Minibinder design against bacterial pyrimidine/purine nucleoside phosphorylase

This site on bacterial pyrimidine/purine nucleoside phosphorylase poses a mixed chemical problem. It consists mostly of β-strands, whose exposed backbone needs hydrogen-bond partners, while nonpolar side chains lie close to charged ones. A binder has to cover the former without stranding the latter.

Target sequence: MAFPEKLTSVAIKVAANVYFDGAVVSRSVELPDGAKKTLGFMQRGQYEFNTRQAELMDIVSGSVEVMIPGADGPIRAVGGESFHVPADVEFAITVNEPTDYVCSFLPD

Starting 68-residue binder: QSRRWWWFRARNGEIIRALQDGNYFYFPDVDVRDLFAFLRFYDYYRRRRRRNGDDDDYYYNNDDDDDI

A model of the two together, with the target as the first chain:
């Protein structure tokens, strides 16, 4: 997992971003260096998201299968694993069990 | 005025403290997994308290199909 296990001096927005009637919930995080990420939780299910920037997805715990346009097949990730999503795509994610993730937005 | 301390029992038995000040939680030190546990606890607590009319802290992104 590229995201560190221990954090110091982290600020997290109290208000959550709520998607799919609460099945996916994320929160914006500000790191001391000014980097911004989201911490999210997904219930078991299937969801679609669109990217504007490329994203690094770190799976903290859980299990997902991801379908990205142009990839040679599904990408699987469990706790401790990560994957990239290109900018400007719609991707599908199948969440096999309750999953915690960190999303980092990458410069283009 | 909106400062509030939270304490939370981590899965290893340690007590984690967070300061809620305005629109942010501040953690001096925290394991990321404990952070997720705290946020789930807070969301559960908020649901129970919203029945009493405190609704201004929960944020919905109206254009949120572009983000995760």
């Amino acid at each position: 997992m590229a995201f560190p296990e221990k954090l110091t001096s982290v600020a997290i927005k109290v208000a959550a971003n709520v998607y799919f009637d609460g099945a996916v919930v994320s929160r914006s995080v500000e790191l001391p260096d000014g980097a911004k990420k989201t911490l999210g939780f997904m219930q078991r299910g299937q969801y679609e998201f669109n990217t504007r920037q490329a994203e690094l997805m770190d799976i903290v715990s859980g299990s997902v299968e991801v379908m990205i346009p142009g990839a040679d097949g599904p990408i699987r990730a469990v706790g401790g694993e990560s994957f990239h999503v290109p900018a400007d795509v719609e991707f599908a994610i199948t969440v096999n069990e309750p999953t915690d993730y960190v999303c980092s937005f990458l410069p283009d | 005025q909106s400062r509030r301390w939270w304490w939370f029992r981590a899965r290893n038995g340690e007590i984690i403290r967070a300061l809620q000040d305005g629109n942010y939680f501040y953690f001096p030190d925290v394991d990321v997994r404990d952070l997720f546990a705290f946020l789930r606890f807070y969301d559960y607590y908020r649901r129970r308290r919203r029945r009493n009319g405190d609704d201004d802290d929960y944020y919905y992104n109206n254009d949120d199909d572009d983000d995760i």

Structures and outcomes here are computed, not measured, so each verdict on binding is a prediction from a modeled interface. Every mutant is built on and compared with the reference, the best design so far. Changes are always in the binder, and the residues contacted belong to the target.

Mutant 1. The changes are G22D, F25E, R33I and L39Q. Gly22 grazes target Val14, Phe25 packs on Val14 and pairs with the Ile12 backbone, Arg33 forms a salt bridge with Glu5, and Leu39 rests on Arg27. The set is predicted to be strongly unfavorable for binding. No reliable pose emerges, possibly because polar groups replace nonpolar packing at 25 and 39.

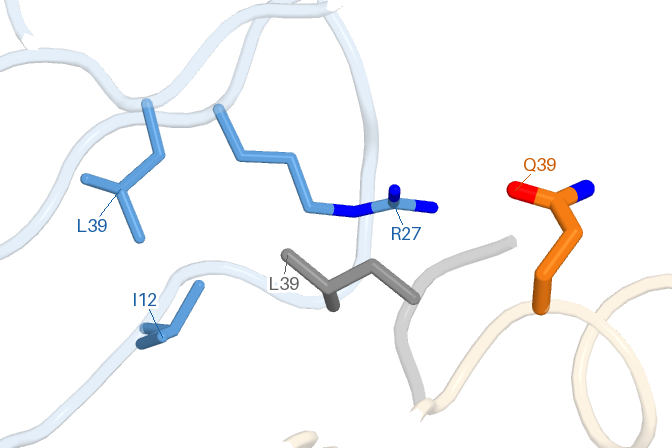
L39Q overlaid on the reference pose near target Ile12, Arg27 and Leu39, with the old side chain gray, the new one orange and target residues blue. The close-ups each come from a single predicted structure, whose polar contacts are dashed; the description keeps to bonds found in a majority of the models.

Mutant 2. The changes are D29M, F36Y, D43L and D67E. Phe36 covers target Leu39, Gly40, Val60 and Asp100 through Val102, Asp43 pairs with Arg27, and Asp29 and Asp67 make only glancing contact. With these in place, the modeled target is engaged far worse than by the reference. Tyr36 hydrogen-bonds to the backbone of target Gly40 and Tyr101 but leaves Val60 and Val102, and the salt bridges to Arg27 and Glu5 vanish. Met29 reaches Lys6 and Glu67 reaches Tyr19 and Phe105, apparently without compensating. A hydroxyl may suit the largely nonpolar patch under position 36 poorly.

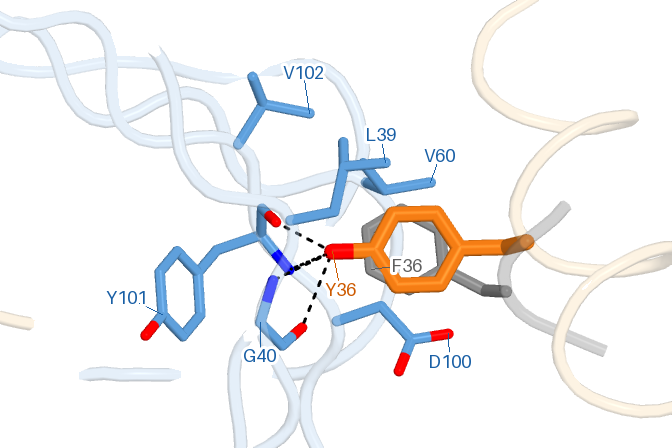
F36Y with target Leu39, Gly40, Val60, Asp100, Tyr101 and Val102.

Mutant 3. The changes are P28D, V30E, D57N and Y59L. Pro28 and Val30 bond to the backbone of target Ser9 and Leu7, and Val30 also packs on Leu7. Tyr59 skims Ala16 through Val18, while Asp57 has no lasting partner. The model expects binding to fall steeply. It cannot place the binder with confidence; a carboxylate against target Leu7 is one plausible cause.

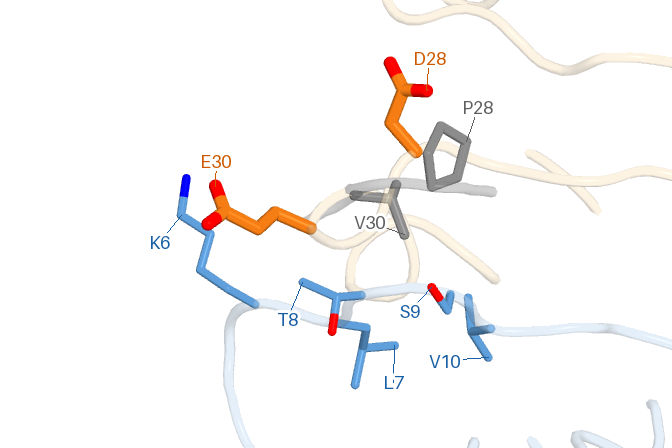
V30E and P28D overlaid on the reference pose along target Lys6 through Val10.

Mutant 4. The changes are L35M, Y42P, Y59N and I68A. Leu35 packs on target Ile12 and Leu39, Tyr42 on Val14, and Ile68 among Phe49, Met57, Tyr101 and Cys103; Tyr59 touches only lightly. Applied to this binder, the set is predicted to be highly detrimental. The pose becomes uncertain. Proline may break the helix at 42, and alanine would leave much of the pocket around 68 empty.

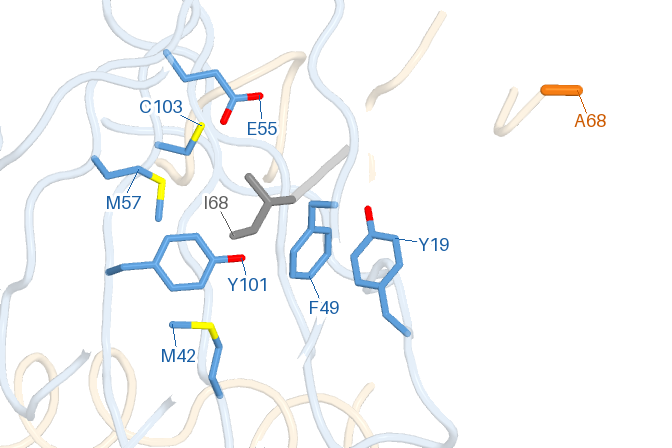
I68A overlaid on the reference pose among target Phe49, Met57, Tyr101 and Cys103.

Mutant 5. The changes are P28A, D29S, D31S and N61Y. Pro28 bonds to the target Ser9 backbone, Asp31 lies near the like-charged Glu5, and Asp29 and Asn61 brush the surface. The set is predicted to be about neutral for binding, and is not kept. Ala28 retains the backbone bond, and Tyr61 packs on target Val18. Binder Tyr60 gains contacts and Arg33 loses its salt bridge, so gains and losses may cancel.

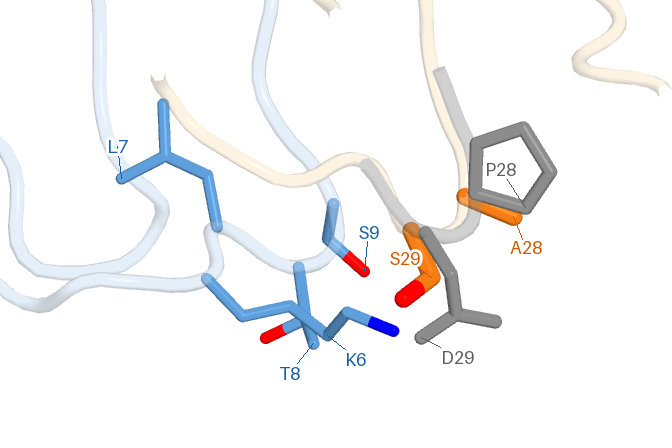
P28A and D29S beside target Lys6, Leu7, Thr8 and Ser9.

Mutant 6. The changes are V32A, L39I, D64E and D66E. Val32 packs on target Phe3 and Glu5, Leu39 lies on Arg27, and the aspartates touch little or nothing. With these in place, the target is predicted to be engaged worse than by the reference. Ala32 keeps Phe3 and a backbone bond to Glu5 but no longer packs on Glu5. Ile39 still meets Arg27, while binder Phe36 slips off Gly40. Looser helix packing is a likely reason.

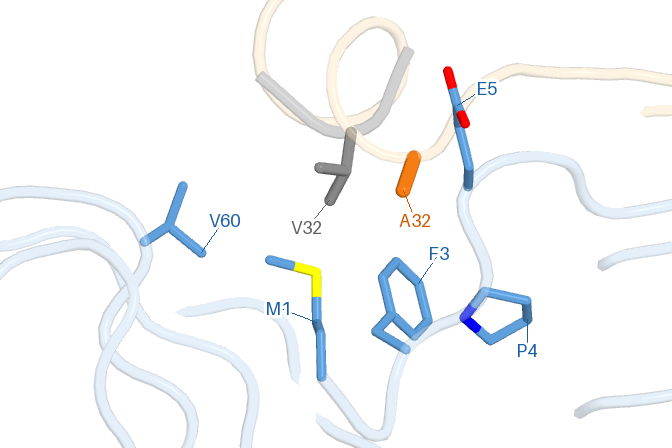
V32A with target Phe3, Pro4, Glu5 and Val60.

Mutant 7. The changes are Y26F, F27D, R33K and D64N. Tyr26 packs on target Ala11, and Phe27 covers Val10 and Ile12 while bonding to the Ser9 and Val10 backbone. Arg33 pairs with Glu5, and Asp64 is free. The model expects binding to drop sharply. Phe26 keeps Ala11 and Lys33 meets Val60, but Asp27 only grazes Val10, and the backbone bonds from 27 and 28 disappear. A charge on this nonpolar patch probably disrupts the strand pairing.

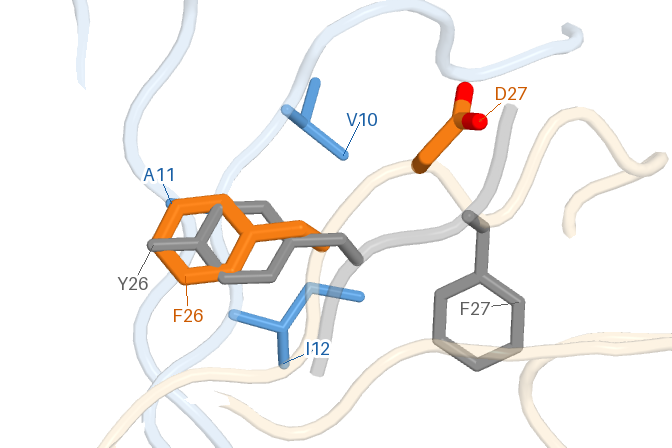
F27D and Y26F against target Val10, Ala11 and Ile12.

Mutant 8. The changes are D21A, F25L, P28A and Y42F. Phe25 and Tyr42 pack on target Val14, Phe25 and Pro28 bond to the backbone of Ile12 and Ser9, and Asp21 has no steady contact. Applied to this binder, the set is predicted to be beneficial, and it becomes the reference. Both backbone bonds survive, and Phe42 stays on Val14 although Leu25 leaves it. Binder Val32 gains target Leu7, while Arg33 loses Glu5. These contacts do not clearly explain the gain, and no single change can be credited.

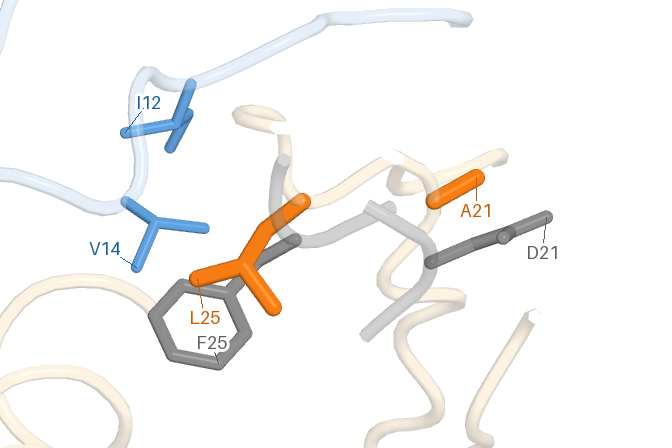
F25L and D21A with target Ile12 and Val14.

Mutant 9. The changes are F27L, D29E, V32M and D43F. Phe27 covers target Val10 and Ile12, Asp29 skims Lys6 through Thr8, Val32 packs on Phe3, Glu5 and Leu7, and Asp43 pairs with Arg27. The set is predicted to be roughly neutral for binding, so the reference stands. Leu27 and Met32 preserve the old contacts, suggesting that other sizable nonpolar side chains can serve. Glu29 forms a salt bridge with target Lys6, and Phe43 trades its predecessor's bridge for packing on Ala16, Val18, Val25 and Phe41.

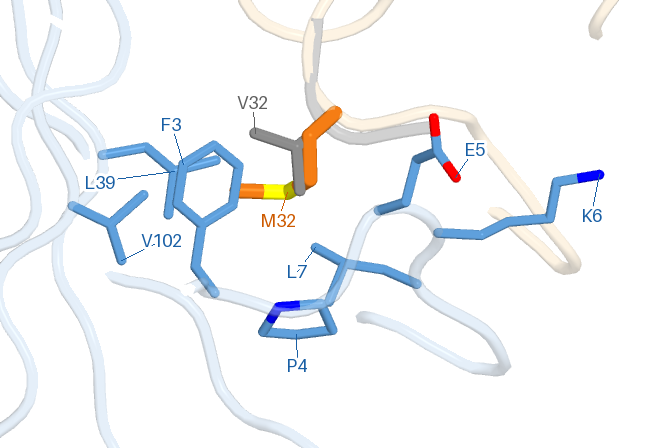
V32M with target Phe3, Glu5, Leu7 and neighboring residues.

Mutant 10. The changes are F27D, D29Y, D31N and R33Q. Phe27 pairs with the target strand and covers Val10 and Ile12; the other three make only faint contact. With these in place, predicted engagement is far worse than for the reference. No dependable pose is found. As in mutant 7, aspartate at 27 is the chief suspect.

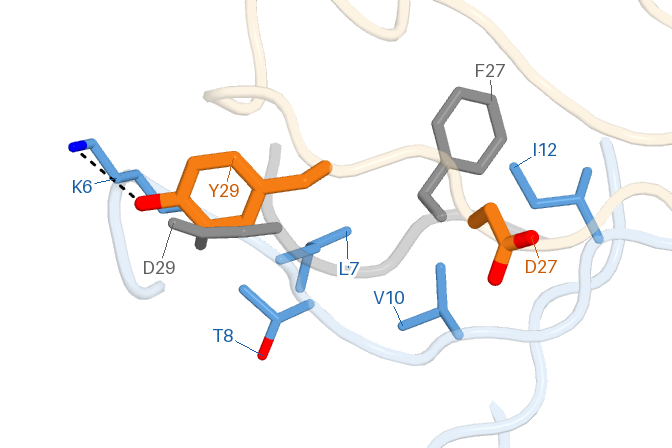
F27D and D29Y with target Lys6, Leu7, Thr8, Val10 and Ile12.

Mutant 11. The changes are L35A, F36L, R51P and N52P. Leu35 packs on target Ile12 and Leu39, Phe36 covers the patch around Val60, and loop residues Arg51 and Asn52 have no stable contact. The model expects binding to rise, and this mutant becomes the reference. Ala35 only brushes the target, while Leu36 keeps Leu39, Gly40, Val60 and Asp100. Binder Asp29 gains a hydrogen bond to target Thr8, and binder Leu39 now meets target Leu39. Smaller side chains may let the helix settle, or the prolines may stiffen the loop; the effects cannot be separated.

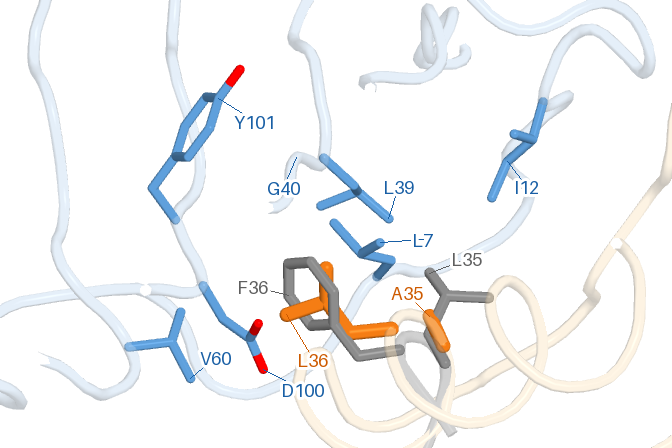
F36L and L35A with target Leu7, Ile12, Leu39, Gly40, Val60 and Asp100.

Mutant 12. The changes are Y24L, A28P, A35G and D64G. Tyr24 packs on target Ala11, Lys13 and Glu30 and hydrogen-bonds to Glu30. Ala28 bonds to the Ser9 backbone, and Ala35 and Asp64 touch little or nothing. Applied to this binder, the set is predicted to be severely detrimental. Leu24 retains only Lys13, and Pro28 loses the Ser9 bond, although proline made it in the starting design. Losing the tyrosine's ring and hydroxyl probably matters, and glycine may weaken the helix.

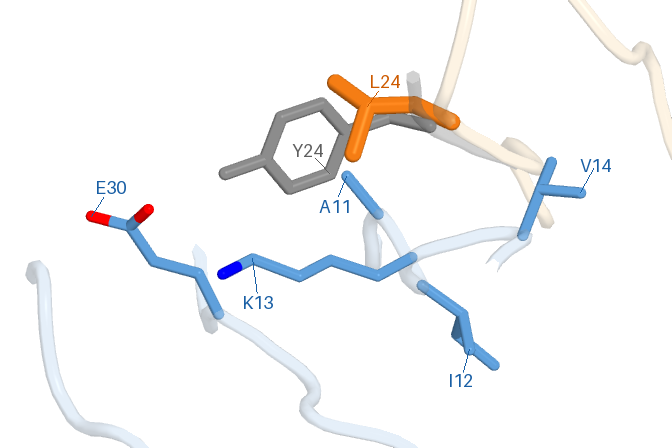
Y24L with target Ala11, Lys13, Glu30 and their neighbors.

Mutant 13. The changes are Y26K, V30K, R46K and Y58M. Tyr26 packs on target Ala11, Val30 on Leu7, and Tyr58 on Ala16 and Val18, while Arg46 sits near the like-charged Arg27. The set is predicted to be very unfavorable for binding. The model settles on no pose, perhaps because lysines now face nonpolar side chains.

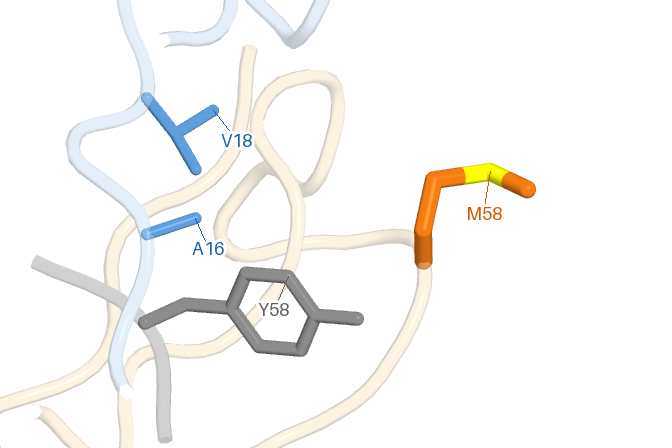
Y58M overlaid on the reference pose beside target Ala16 and Val18.

Mutant 14. The changes are L25A, D29L, A35K and F42V. Leu25 pairs with the target Ile12 backbone, Asp29 engages Lys6 and Thr8, Ala35 skims Leu7 and Leu39, and Phe42 packs on Val14. With these in place, the modeled target is engaged much worse than by the reference. The placement is unreliable. Lysine near two target leucines and reduced bulk at 25 and 42 could each contribute.

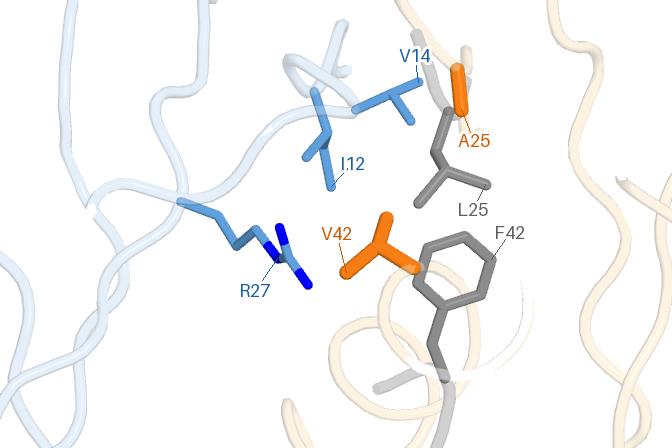
L25A and F42V with target Ile12, Val14 and Arg27.

Mutant 15. The changes are Y24L, V30Q, L39E and D57V. Tyr24 hydrogen-bonds to target Glu30, Val30 packs on Leu7, Leu39 lies on Ile12, Arg27 and Leu39, and Asp57 bonds to the Ala16 backbone. The model expects binding to fall a long way. No trustworthy complex results, plausibly because nonpolar contacts turn polar while the tyrosine is again removed.

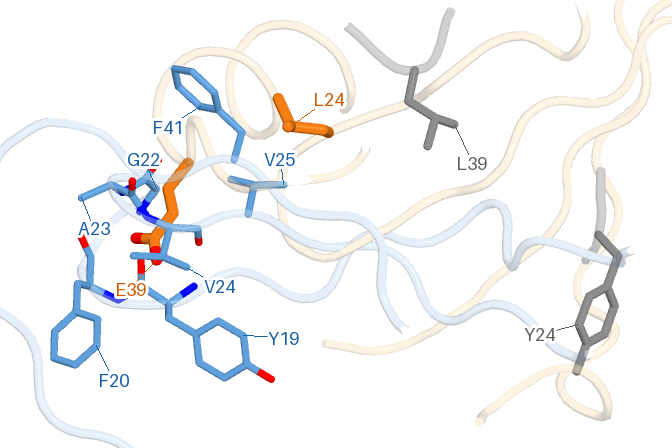
Y24L and L39E overlaid on the reference pose, with target Tyr19, Phe20, Val24, Val25 and Phe41.

Mutant 16. The changes are D29R, V30A, D31V and D56H. Asp29 forms a salt bridge with target Lys6, Val30 packs on Leu7, Asp31 lies near Glu5, and Asp56 is free. Applied to this binder, the set is predicted to be strongly detrimental. The binder cannot be positioned confidently. Arginine may repel target Lys6, and alanine would cover less of Leu7.

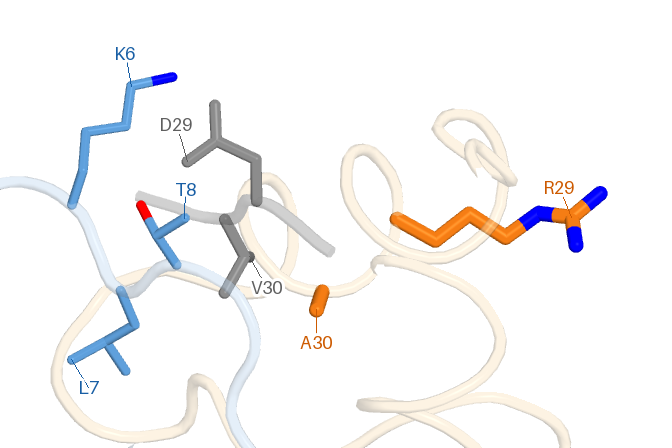
D29R and V30A overlaid on the reference pose beside target Lys6, Leu7 and Thr8.

Mutant 17. The changes are E14D, N23Q, F42Q and Y58R. Asn23 bonds to the target Val14 backbone, Phe42 packs on Val14, Tyr58 covers Ala16 and Val18, and Glu14 has no regular partner. The set is predicted to be highly unfavorable for binding. Gln23 keeps the backbone bond, but Gln42 and Arg58 merely graze the target, and binder Tyr59 loses Ala15. Lost aromatic packing is the likely cost.

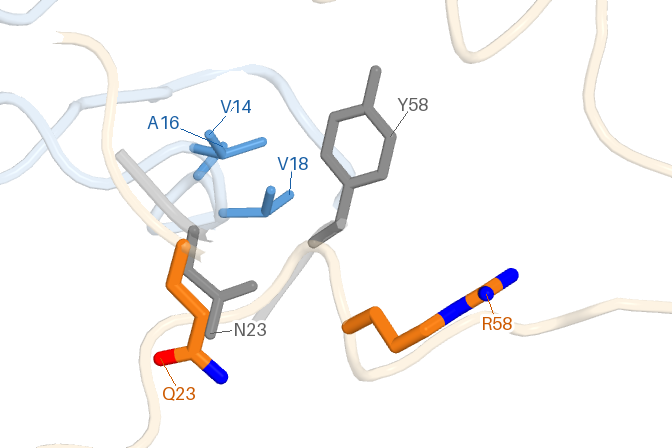
N23Q and Y58R with target Val14, Ala16 and Val18.

Mutant 18. The changes are V30Y, R46E, D57I and D64W. Val30 packs on and bonds to target Leu7, Arg46 lies near Arg27, Asp57 bonds to the Ala16 backbone, and Asp64 is free. With these in place, predicted engagement is far worse than for the reference. Tyr30 and Ile57 keep their backbone bonds, but Tyr30 does not pack on Leu7, and Glu46 and Trp64 find no steady partner. Binder Phe27 loses its Ser9 bond and Leu39 leaves Arg27, suggesting that the larger ring fits the strand poorly.

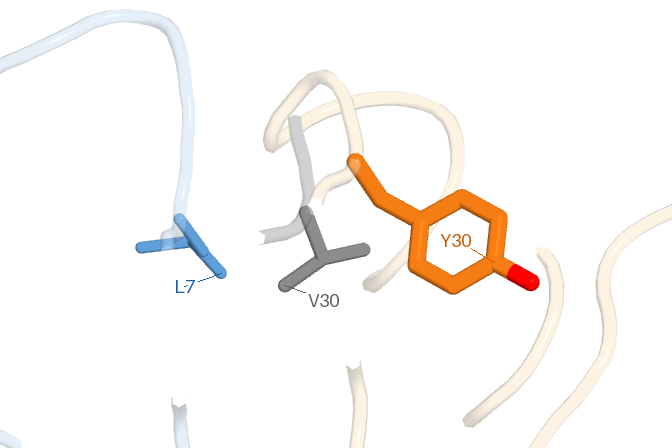
V30Y beside target Leu7.

The best design overall is mutant 11, with a confidently modeled interface and better predicted binding than the start. It carries D21A, F25L, P28A, L35A, F36L, Y42F, R51P and N52P.

Final binder: QSRRWWWFRARNGEIIRALQAGNYLYFADVDVRDALAFLRFFDYYRRRRRPPGDDDDYYYNNDDDDDI

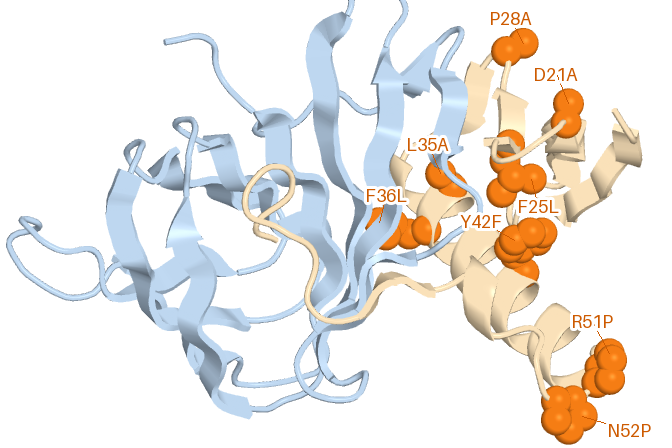
The final complex, with the target pale blue, the binder pale orange and side chains that differ from the start as orange spheres.

Because changes come in groups, preferences at single positions remain inferences. The predictions favor backbone pairing of binder positions 23 to 32 with the target stretch from Glu5 to Val14, and of 57 to 61 with Ala16 and Val18. Along these strands they favor tyrosine at 24 for target Glu30, phenylalanine or leucine at 27 over Val10 and Ile12, an acid at 29 near Lys6, valine at 30 on Leu7, and an aromatic at 58.

On the helix, the predictions favor valine or methionine at 32, alanine at 35 together with leucine at 36, leucine at 39 and an aromatic at 42 over target Val14. Binder Ile68 occupies the pocket at target Phe49 and Met57, and Arg40 pairs with Asp100, although that bridge is never tested. The salt bridges from 33 and 43 appear dispensable. The main things to avoid are polar or charged side chains at 27, 30, 39 and 42, proline or glycine within the helix, and changes that loosen the backbone pairing.